Design review of a minibinder against a Halomicrobium relaxase domain

The target was the Relaxase/Mobilisation nuclease domain-containing protein from Halomicrobium.

Target sequence: MIVKTDFQRGDAGALVDYIKYDRKAEEQRVPVRDPSGRDLSDADLEQFVERSEAKGMERHFIISPDPDATMSSTDLDRGTRRLLSDWRSGRPSASYVYAIHDAGEKPHVHAAVIGQERDLWMGRDDVVELREQARDAFREADRLPTRERQQQGEREAIPESARGPSRDDVE

Starting binder sequence: MIEYEINVWEDNGYRKFVFELPDDDDRPDTEVTVDGKTYSIGPNAQIVVVSDDKLILITRRRKEQ

Structure prediction before any mutation:
């Protein structure tokens, strides 16, 4: 997965308008969704933009499969919500909406995040962690035939080398 | 003048470059080139790129004057 993100001062109005329409299909409006995956109405999006005015910062995420990868829009949608849920844990003022753009050669996600500057800021450790969060969120793009597919959030026993203890092995 | 940093992580490698830009919220965006790719940086912008084999962070230094 490739994740690009930036933030800037301002409300989210222009960004929300940008993600509502797939550039490759200008006449085609795409669904914009909340963290539960529900499609939002225009009134819901207006309220999101109004909340962004009080917060003063916005962050844009672009989430894409690797150039040689194939990923369904369903897996991209689910993985995006997983990724952003992980990313915004510890960022209590952050809220987001997102859309899938799939009219081009590759599907990708645009997300608009609003929040206080301190919650939207990313330092060096946050960037390193984001790579692992993206790996975890999209690790199981392959479908299993069983309903137990939803267990990928479950703690796994970490393979221990023949040397050295790990704190994470206690589960 | 405010300090900015460019951080690049690759397999077993890390590079950091520091530069300064005017401390002016009204300055136009500034272009920065990292490994042949150009990024546009506004006065309060932060740019992050994450892939499996490369990480980039271009950011204003927080709280430093």
């Amino acid at each position: 997965m490739i994740v690009k993100t930036d933030f800037q001062r301002g409300d989210a109005g222009a960004l929300v308008d940008y993600i509502k329409y797939d550039r490759k299909a200008e006449e085609q409006r795409v669904p914009v969704r909340d963290p539960s995956g529900r499609d939002l109405s225009d009134a819901d999006l207006e309220q999101f933009v109004e909340r962004s005015e009080a917060k003063g910062m916005e962050r844009h995420f672009i989430i894409s499969p690797d150039p040689d990868a194939t990923m369904s829009s369903t897996d991209l949608d689910r993985g995006t919500r997983r990724l952003l849920s992980d990313w915004r844990s510890g960022r209590p003022s952050a809220s987001y909406v997102y859309a899938i753009h799939d009219a081009g050669e590759k599907p990708h996600v645009h997300a608009a995040v609003i929040g206080q500057e301190r919650d939207l800021w990313m330092g060096r450790d946050d960037v390193v962690e984001l790579r692992e969060q993206a790996r975890d969120a999209f690790r199981e793009a392959d479908r299993l035939p069983t309903r137990e597919r939803q267990q990928q959030g479950e703690r796994e026993a970490i393979p221990e080398s023949a040397r050295g203890p790990s704190r994470d092995d206690v589960e | 003048m405010i300090e900015y940093e460019i951080n690049v992580w690759e397999d077993n490698g890390y590079r950091k470059f520091v530069f300064e830009l005017p401390d002016d919220d009204d300055r136009p965006d500034t272009e920065v080139t990292v490994d042949g790719k150009t990024y546009s940086i506004g006065p309060n912008a932060q740019i992050v790129v994450v892939s499996d084999d490369k990480l980039i962070l271009i950011t204003r230094r927080r709280k430093e004057q």

Nothing was tested at the bench, so all structures and changes in binding described here were computed predictions.

The first variant, Y14H+K16R+D52F, was made from the starting binder. Binder Y14 had hydrogen-bonded to target R124, K16 had sat near that same positive charge, and D52 had formed a salt bridge with target R135. Predicted affinity decreased. H14 made no steady contact, R16 kept the like-charge pairing, and F52 only grazed target M1 and R135. Lost polar contacts were the likely cost, and the starting binder remained the parent, the best design so far.

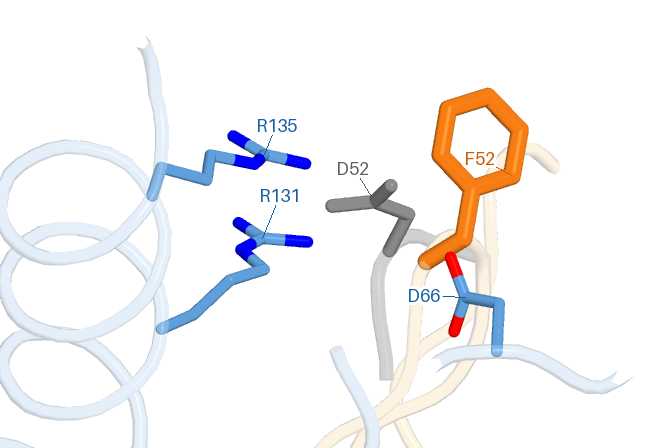
D52F near target D66, R131 and R135, with the old side chain gray, the new one orange and target residues blue. Throughout, dashed lines are the polar contacts of just the one model drawn; a bond that most other predictions lack is treated as absent in the text.

In I47E+L57A+R62H, binder I47 had brushed target T5 and D6, L57 had rested on target G123, R124 and V127, and R62 had lain against target W121. Predicted affinity decreased sharply, and the binder could not be placed reliably. Shrinking the leucine may have hollowed out the interface, while E47 may have repelled target D6.

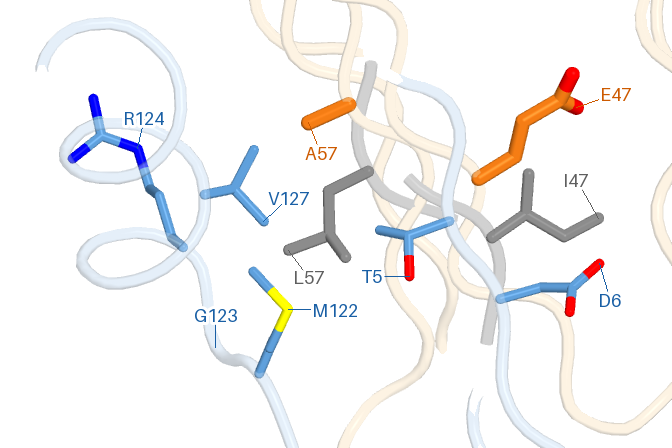
L57A and I47E with target T5, D6, G123, R124 and V127.

V50A+L55K+R62Y replaced that same binder arginine along with V50, which had packed against target L130 and R131, and L55, which had covered target V127, V128 and R131. A large decrease in predicted affinity followed, with no dependable pose. Alanine probably left a gap, and lysine would have brought positive charge to two valines and an arginine.

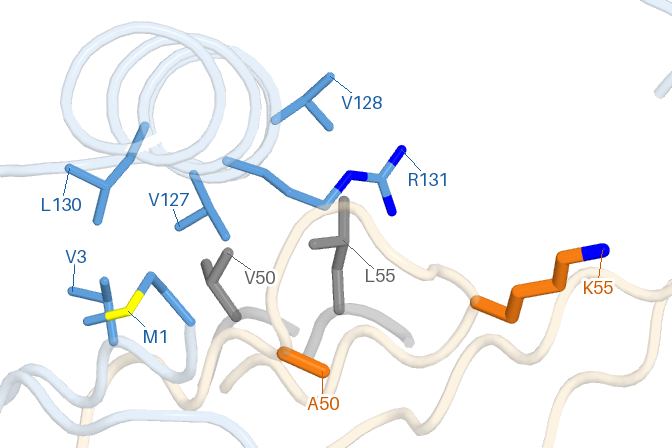
V50A and L55K with target V127, V128, L130 and R131.

L55W+T59L+R62V revisited binder L55 and R62 and added T59, which had only skimmed target W121. Predicted affinity fell steeply. No trustworthy complex emerged, perhaps because tryptophan was too bulky for the leucine's place against the target helix.

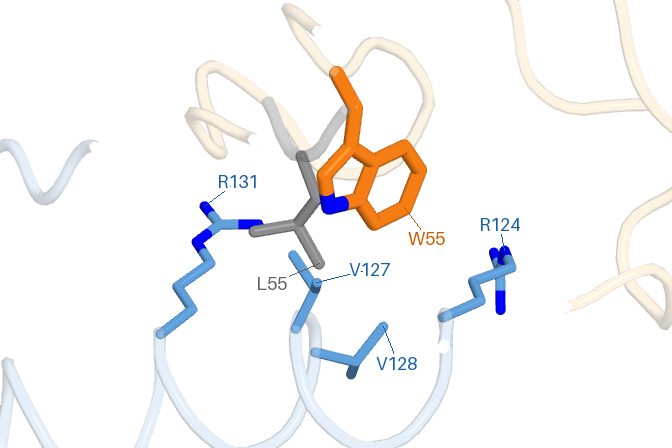
L55W beside target R124, V127, V128 and R131.

D24K+D29Y+S40R changed two loop residues and a strand residue of the binder, none in steady contact with the target. Predicted affinity increased, and this variant became the parent. The new residues made no steady contact either. Elsewhere, target W121 gained packing from binder Q46 and T59 and lost it from R62, while binder L57 left target G123. The contacts did not clearly explain the gain, and no single replacement could be credited.

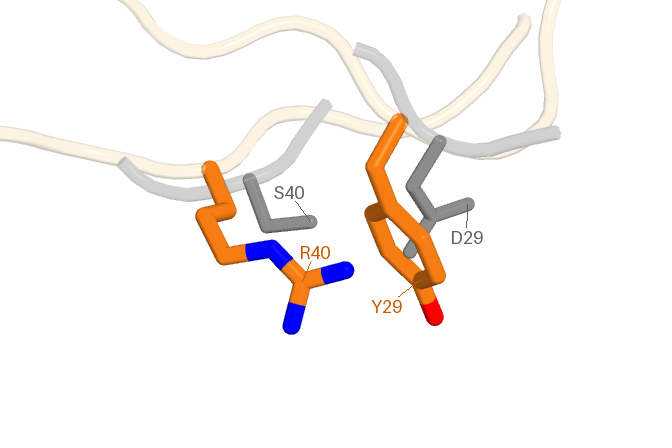
S40R and D29Y, with no target residue near enough to draw.

Of the binder residues replaced in L21P+K37E+A45G, only A45 had steadily touched the target, at Q8. Predicted affinity dropped far below the parent's. G45 just brushed target F7, and although binder N44 picked up Q8, binder N7 and W9 lost packing on the target helix. Proline and glycine both tend to destabilize strands, so the binder's sheet may have loosened.

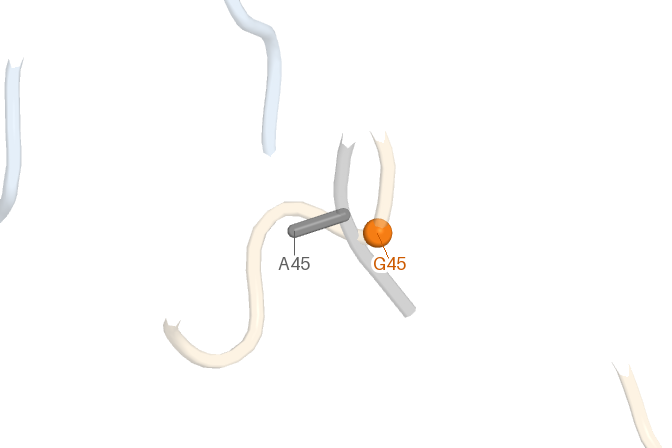
A45G, with the old binder laid onto the new pose and no target residue near enough to draw.

Next came V48I+S51K+L57E. Binder V48 had paired its backbone with target T5 and packed against T5 and V127, S51 had lightly touched target M1, I2 and R131, and L57 had lain on target R124 and V127. The result was a large loss of predicted affinity, without a credible pose. Burying glutamate against V127 was a plausible cause, even with an arginine nearby.

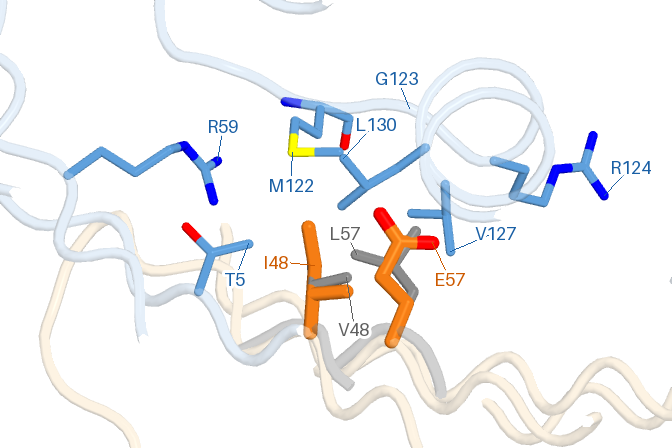
V48I and L57E laid onto the parent's pose, with target T5, R124 and V127.

In Q46Y+V50W+I56F, binder Q46 and V50 had paired their backbones with target F7 and V3, respectively. Q46 had also packed among target F7, W121 and M122 and hydrogen-bonded to target R59 and the M122 backbone, whereas binder I56 had scarcely reached target V127. Predicted affinity decreased greatly, and the binding mode became uncertain. The rings may have crowded the paired strands and sacrificed the glutamine's side-chain hydrogen bonds.

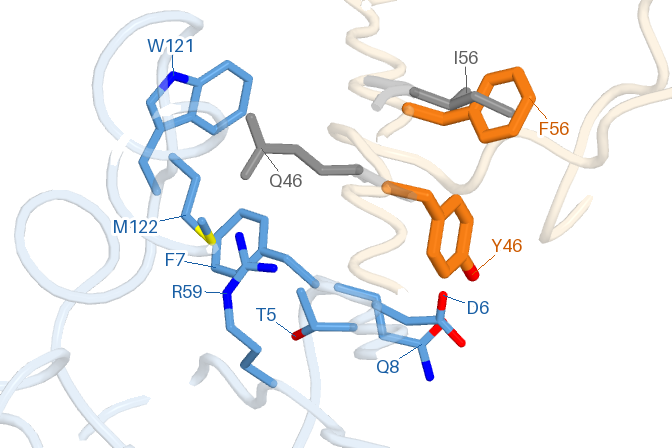
Q46Y and I56F laid onto the parent's pose, with target F7, R59, W121 and M122.

V48Y+S51W+L57S returned to binder V48 and L57, which had shared target V127, and to the lightly engaged S51. Predicted affinity was much lower, and no reliable placement was found. Tyrosine probably overfilled the valine's space, while serine offered too little nonpolar surface to stand in for leucine.

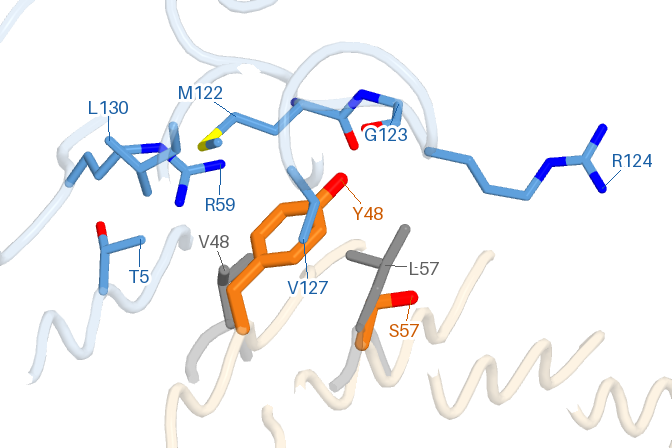
V48Y and L57S laid onto the parent's pose, with target T5, R124 and V127.

Q46F+V49A+D52W replaced the binder's hydrogen-bonding glutamine, the valine against target K4, and the aspartate paired with target R135. This brought a steep decrease in predicted affinity and left the pose unresolved. Phenylalanine could not supply glutamine's side-chain hydrogen bonds, nor tryptophan a salt bridge, and either loss may have mattered.

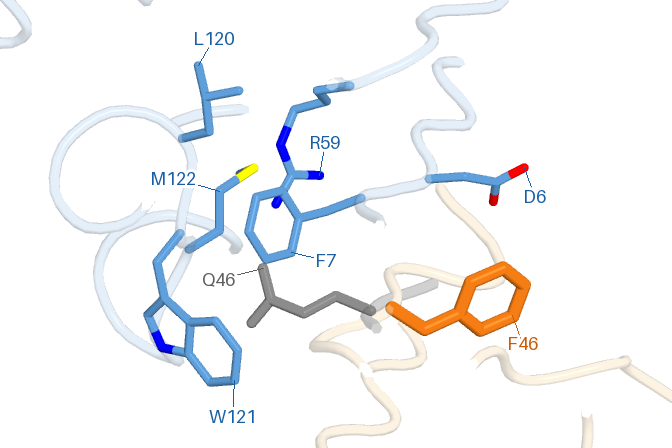
Q46F laid onto the parent's pose, with target F7, R59, W121 and M122.

In D11Y+I47V+D52S, binder D11 had lacked a steady partner, I47 had grazed target T5 and D6, and D52 had engaged target R131 and R135. Predicted affinity decreased markedly. Y11 and V47 added no contacts, the pose shifted, and binder W9 left target V127. S52 kept the backbone hydrogen bonds to both arginines but lost the salt bridge, suggesting that the acid was useful despite its closeness to target D66.

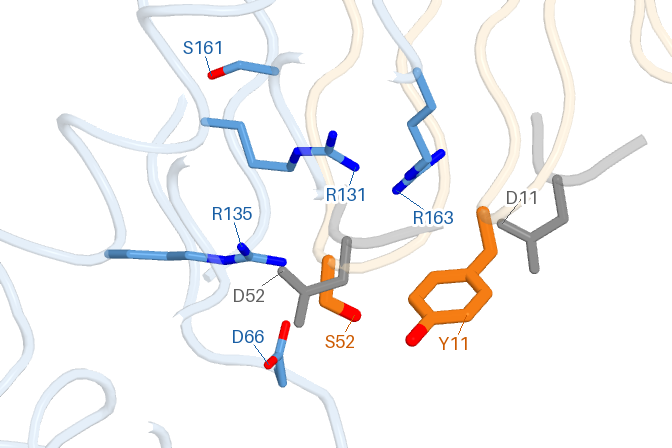
D52S and D11Y with target D66, R131, R135, S161 and R163.

E10D+N44D+D53E involved binder E10, with no steady contact, N44, at the fringe of target F7, Q8 and R9, and D53, just touching target R131. An increase in predicted affinity made this variant the new parent. D44 packed against target R9 and formed a salt bridge with it, while D10 and E53 had no steady partners. The pose shifted, and binder L57 regained target G123. The new charge pair was the likeliest benefit, though it was never tested alone.

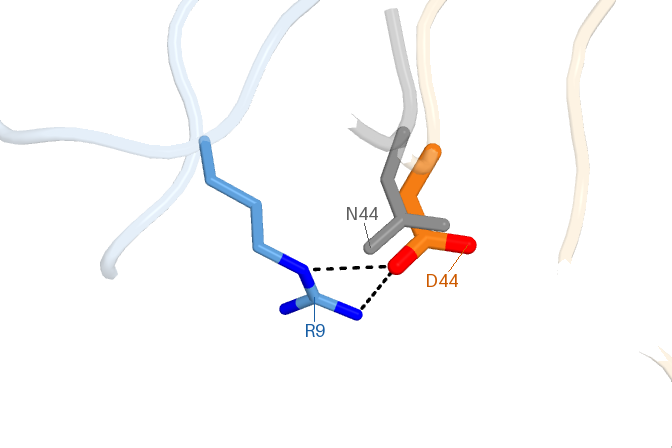
N44D beside target R9.

T33R+D52W+T59F altered binder T33, which had no steady contact, D52, still paired with target R135, and T59, which had rested on target W121. Predicted affinity fell a long way. W52 packed against target R131 and R135 without the salt bridge, and F59 stayed on W121. In the shifted pose, binder R61 lost both its salt bridge to target E117 and its packing on W121. Aromatic contact apparently did not make up for these losses.

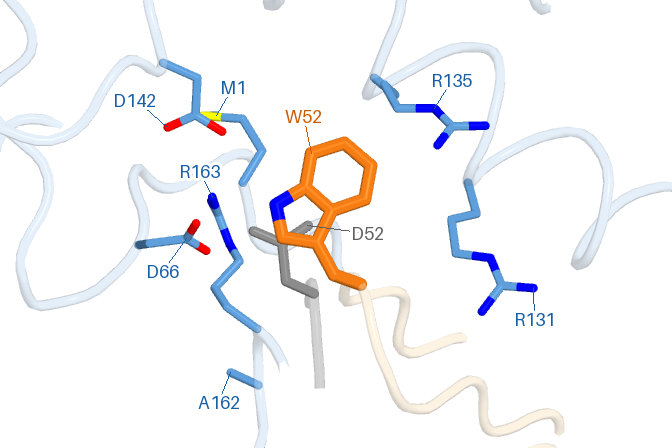
D52W with target M1, D66, R131 and R135.

In N12H+L55Y+I56R, binder N12 had been free of steady contact, L55 had covered target V127, V128 and R131, and I56 had skimmed V127. There was a large decrease in predicted affinity. Y55 met the same residues as leucine, but the pose moved, and neither H12 nor R56 engaged the target. The ring may have fitted the helix less well, or R56 may have unsettled the binder's fold.

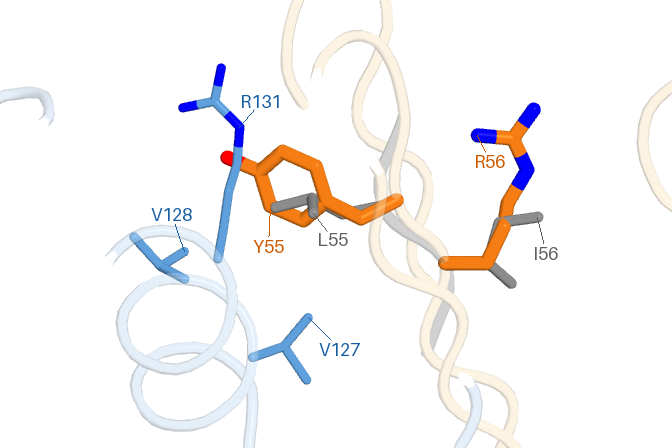
L55Y and I56R with target V127, V128 and R131.

R15M+F17Y+I47E changed binder R15 and F17, neither steadily touching the target, and I47, which had brushed target T5. Predicted affinity decreased strongly. Y17 reached target R163, but E47 sat near the negative charge of target D6. The pose shifted, and although binder R62 gained target W121, binder Q46, T59 and R61 lost contacts with target M122, W121 and E117, respectively. Repulsion beside the paired strands may have contributed.

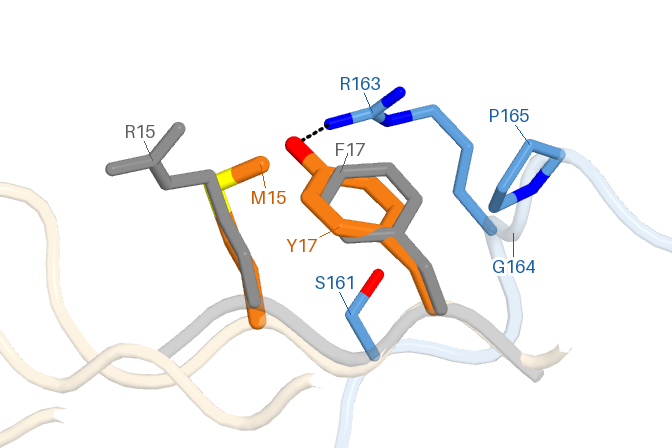
F17Y and R15M, with the old binder laid onto the new pose, near target S161, R163, G164 and P165.

D52E+L55F+I56V replaced the binder's acid at target R135, its leucine on target V127, V128 and R131, and the isoleucine grazing V127. Predicted affinity ended far below the parent's. E52 kept the salt bridge, F55 kept the leucine's partners, and binder W9 gained V127 in a shifted pose. The contacts did not explain the loss, though the larger side chains at 52 and 55 may have fitted poorly.

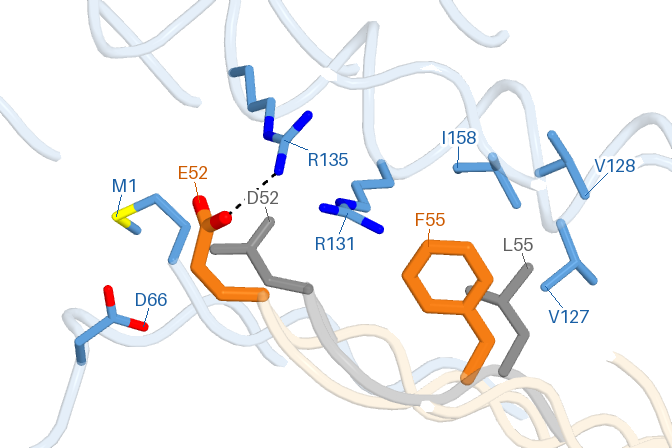
D52E and L55F with target V127, V128, R131 and R135.

In N7Y+F17I+V32N, binder N7 had packed against target R124, while F17 and V32 had made no steady target contact. Predicted affinity decreased substantially. Y7 stayed on R124, but the pose moved, and binder Y14 and L55 lost packing on target R124 and V127, respectively. Replacing two hydrophobic strand residues may have disturbed the binder's core.

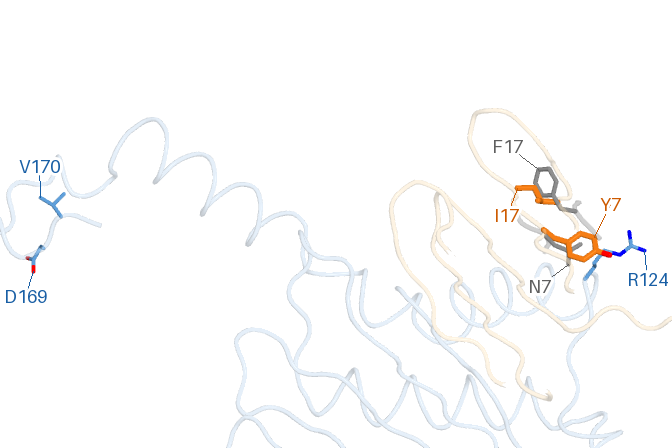
N7Y and F17I with target R124, D169 and V170.

The best design overall carried D24K+D29Y+S40R and E10D+N44D+D53E. It had higher predicted affinity than the starting binder and a confidently modelled interface.

Final binder sequence: MIEYEINVWDDNGYRKFVFELPDKDDRPYTEVTVDGKTYRIGPDAQIVVVSDEKLILITRRRKEQ

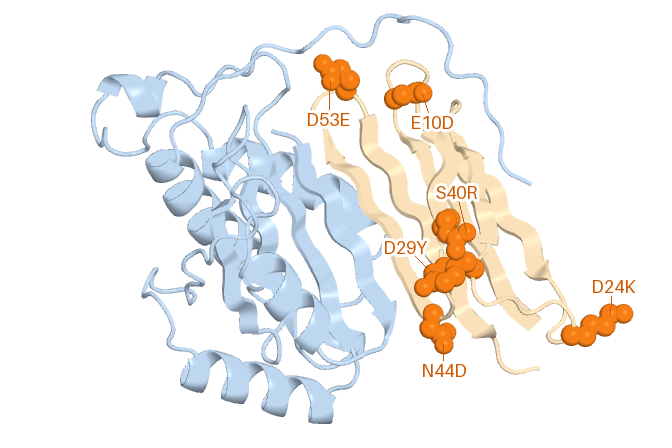
The whole final complex, with the target pale blue, the binder pale orange and side chains that differ from the start as orange spheres.

The predictions favored a binder strand paired with target F7, T5 and V3 through the backbones of Q46, V48 and V50, with glutamine at 46 for further hydrogen bonds and compact valines at 48 to 50. Against the target surface from G123 to R131, they favored binder leucines at 55 and 57, supported by N7, W9 and Y14 around target R124. At the edges, binder aspartates at 44 and 52 met target R9 and R135, binder R61 met target E117, and binder T59 and R61 lay on target W121.

The predictions disfavored variants with aromatic rings at binder 46, 48, 50, 52 or 55, small or charged residues in place of the two interface leucines, glutamate at 47, or proline and glycine introduced into strands. Because replacements always came in groups, these preferences remained inferences. Both gains in predicted affinity left the central interface residues in place and changed only positions that had made little or no contact with the target.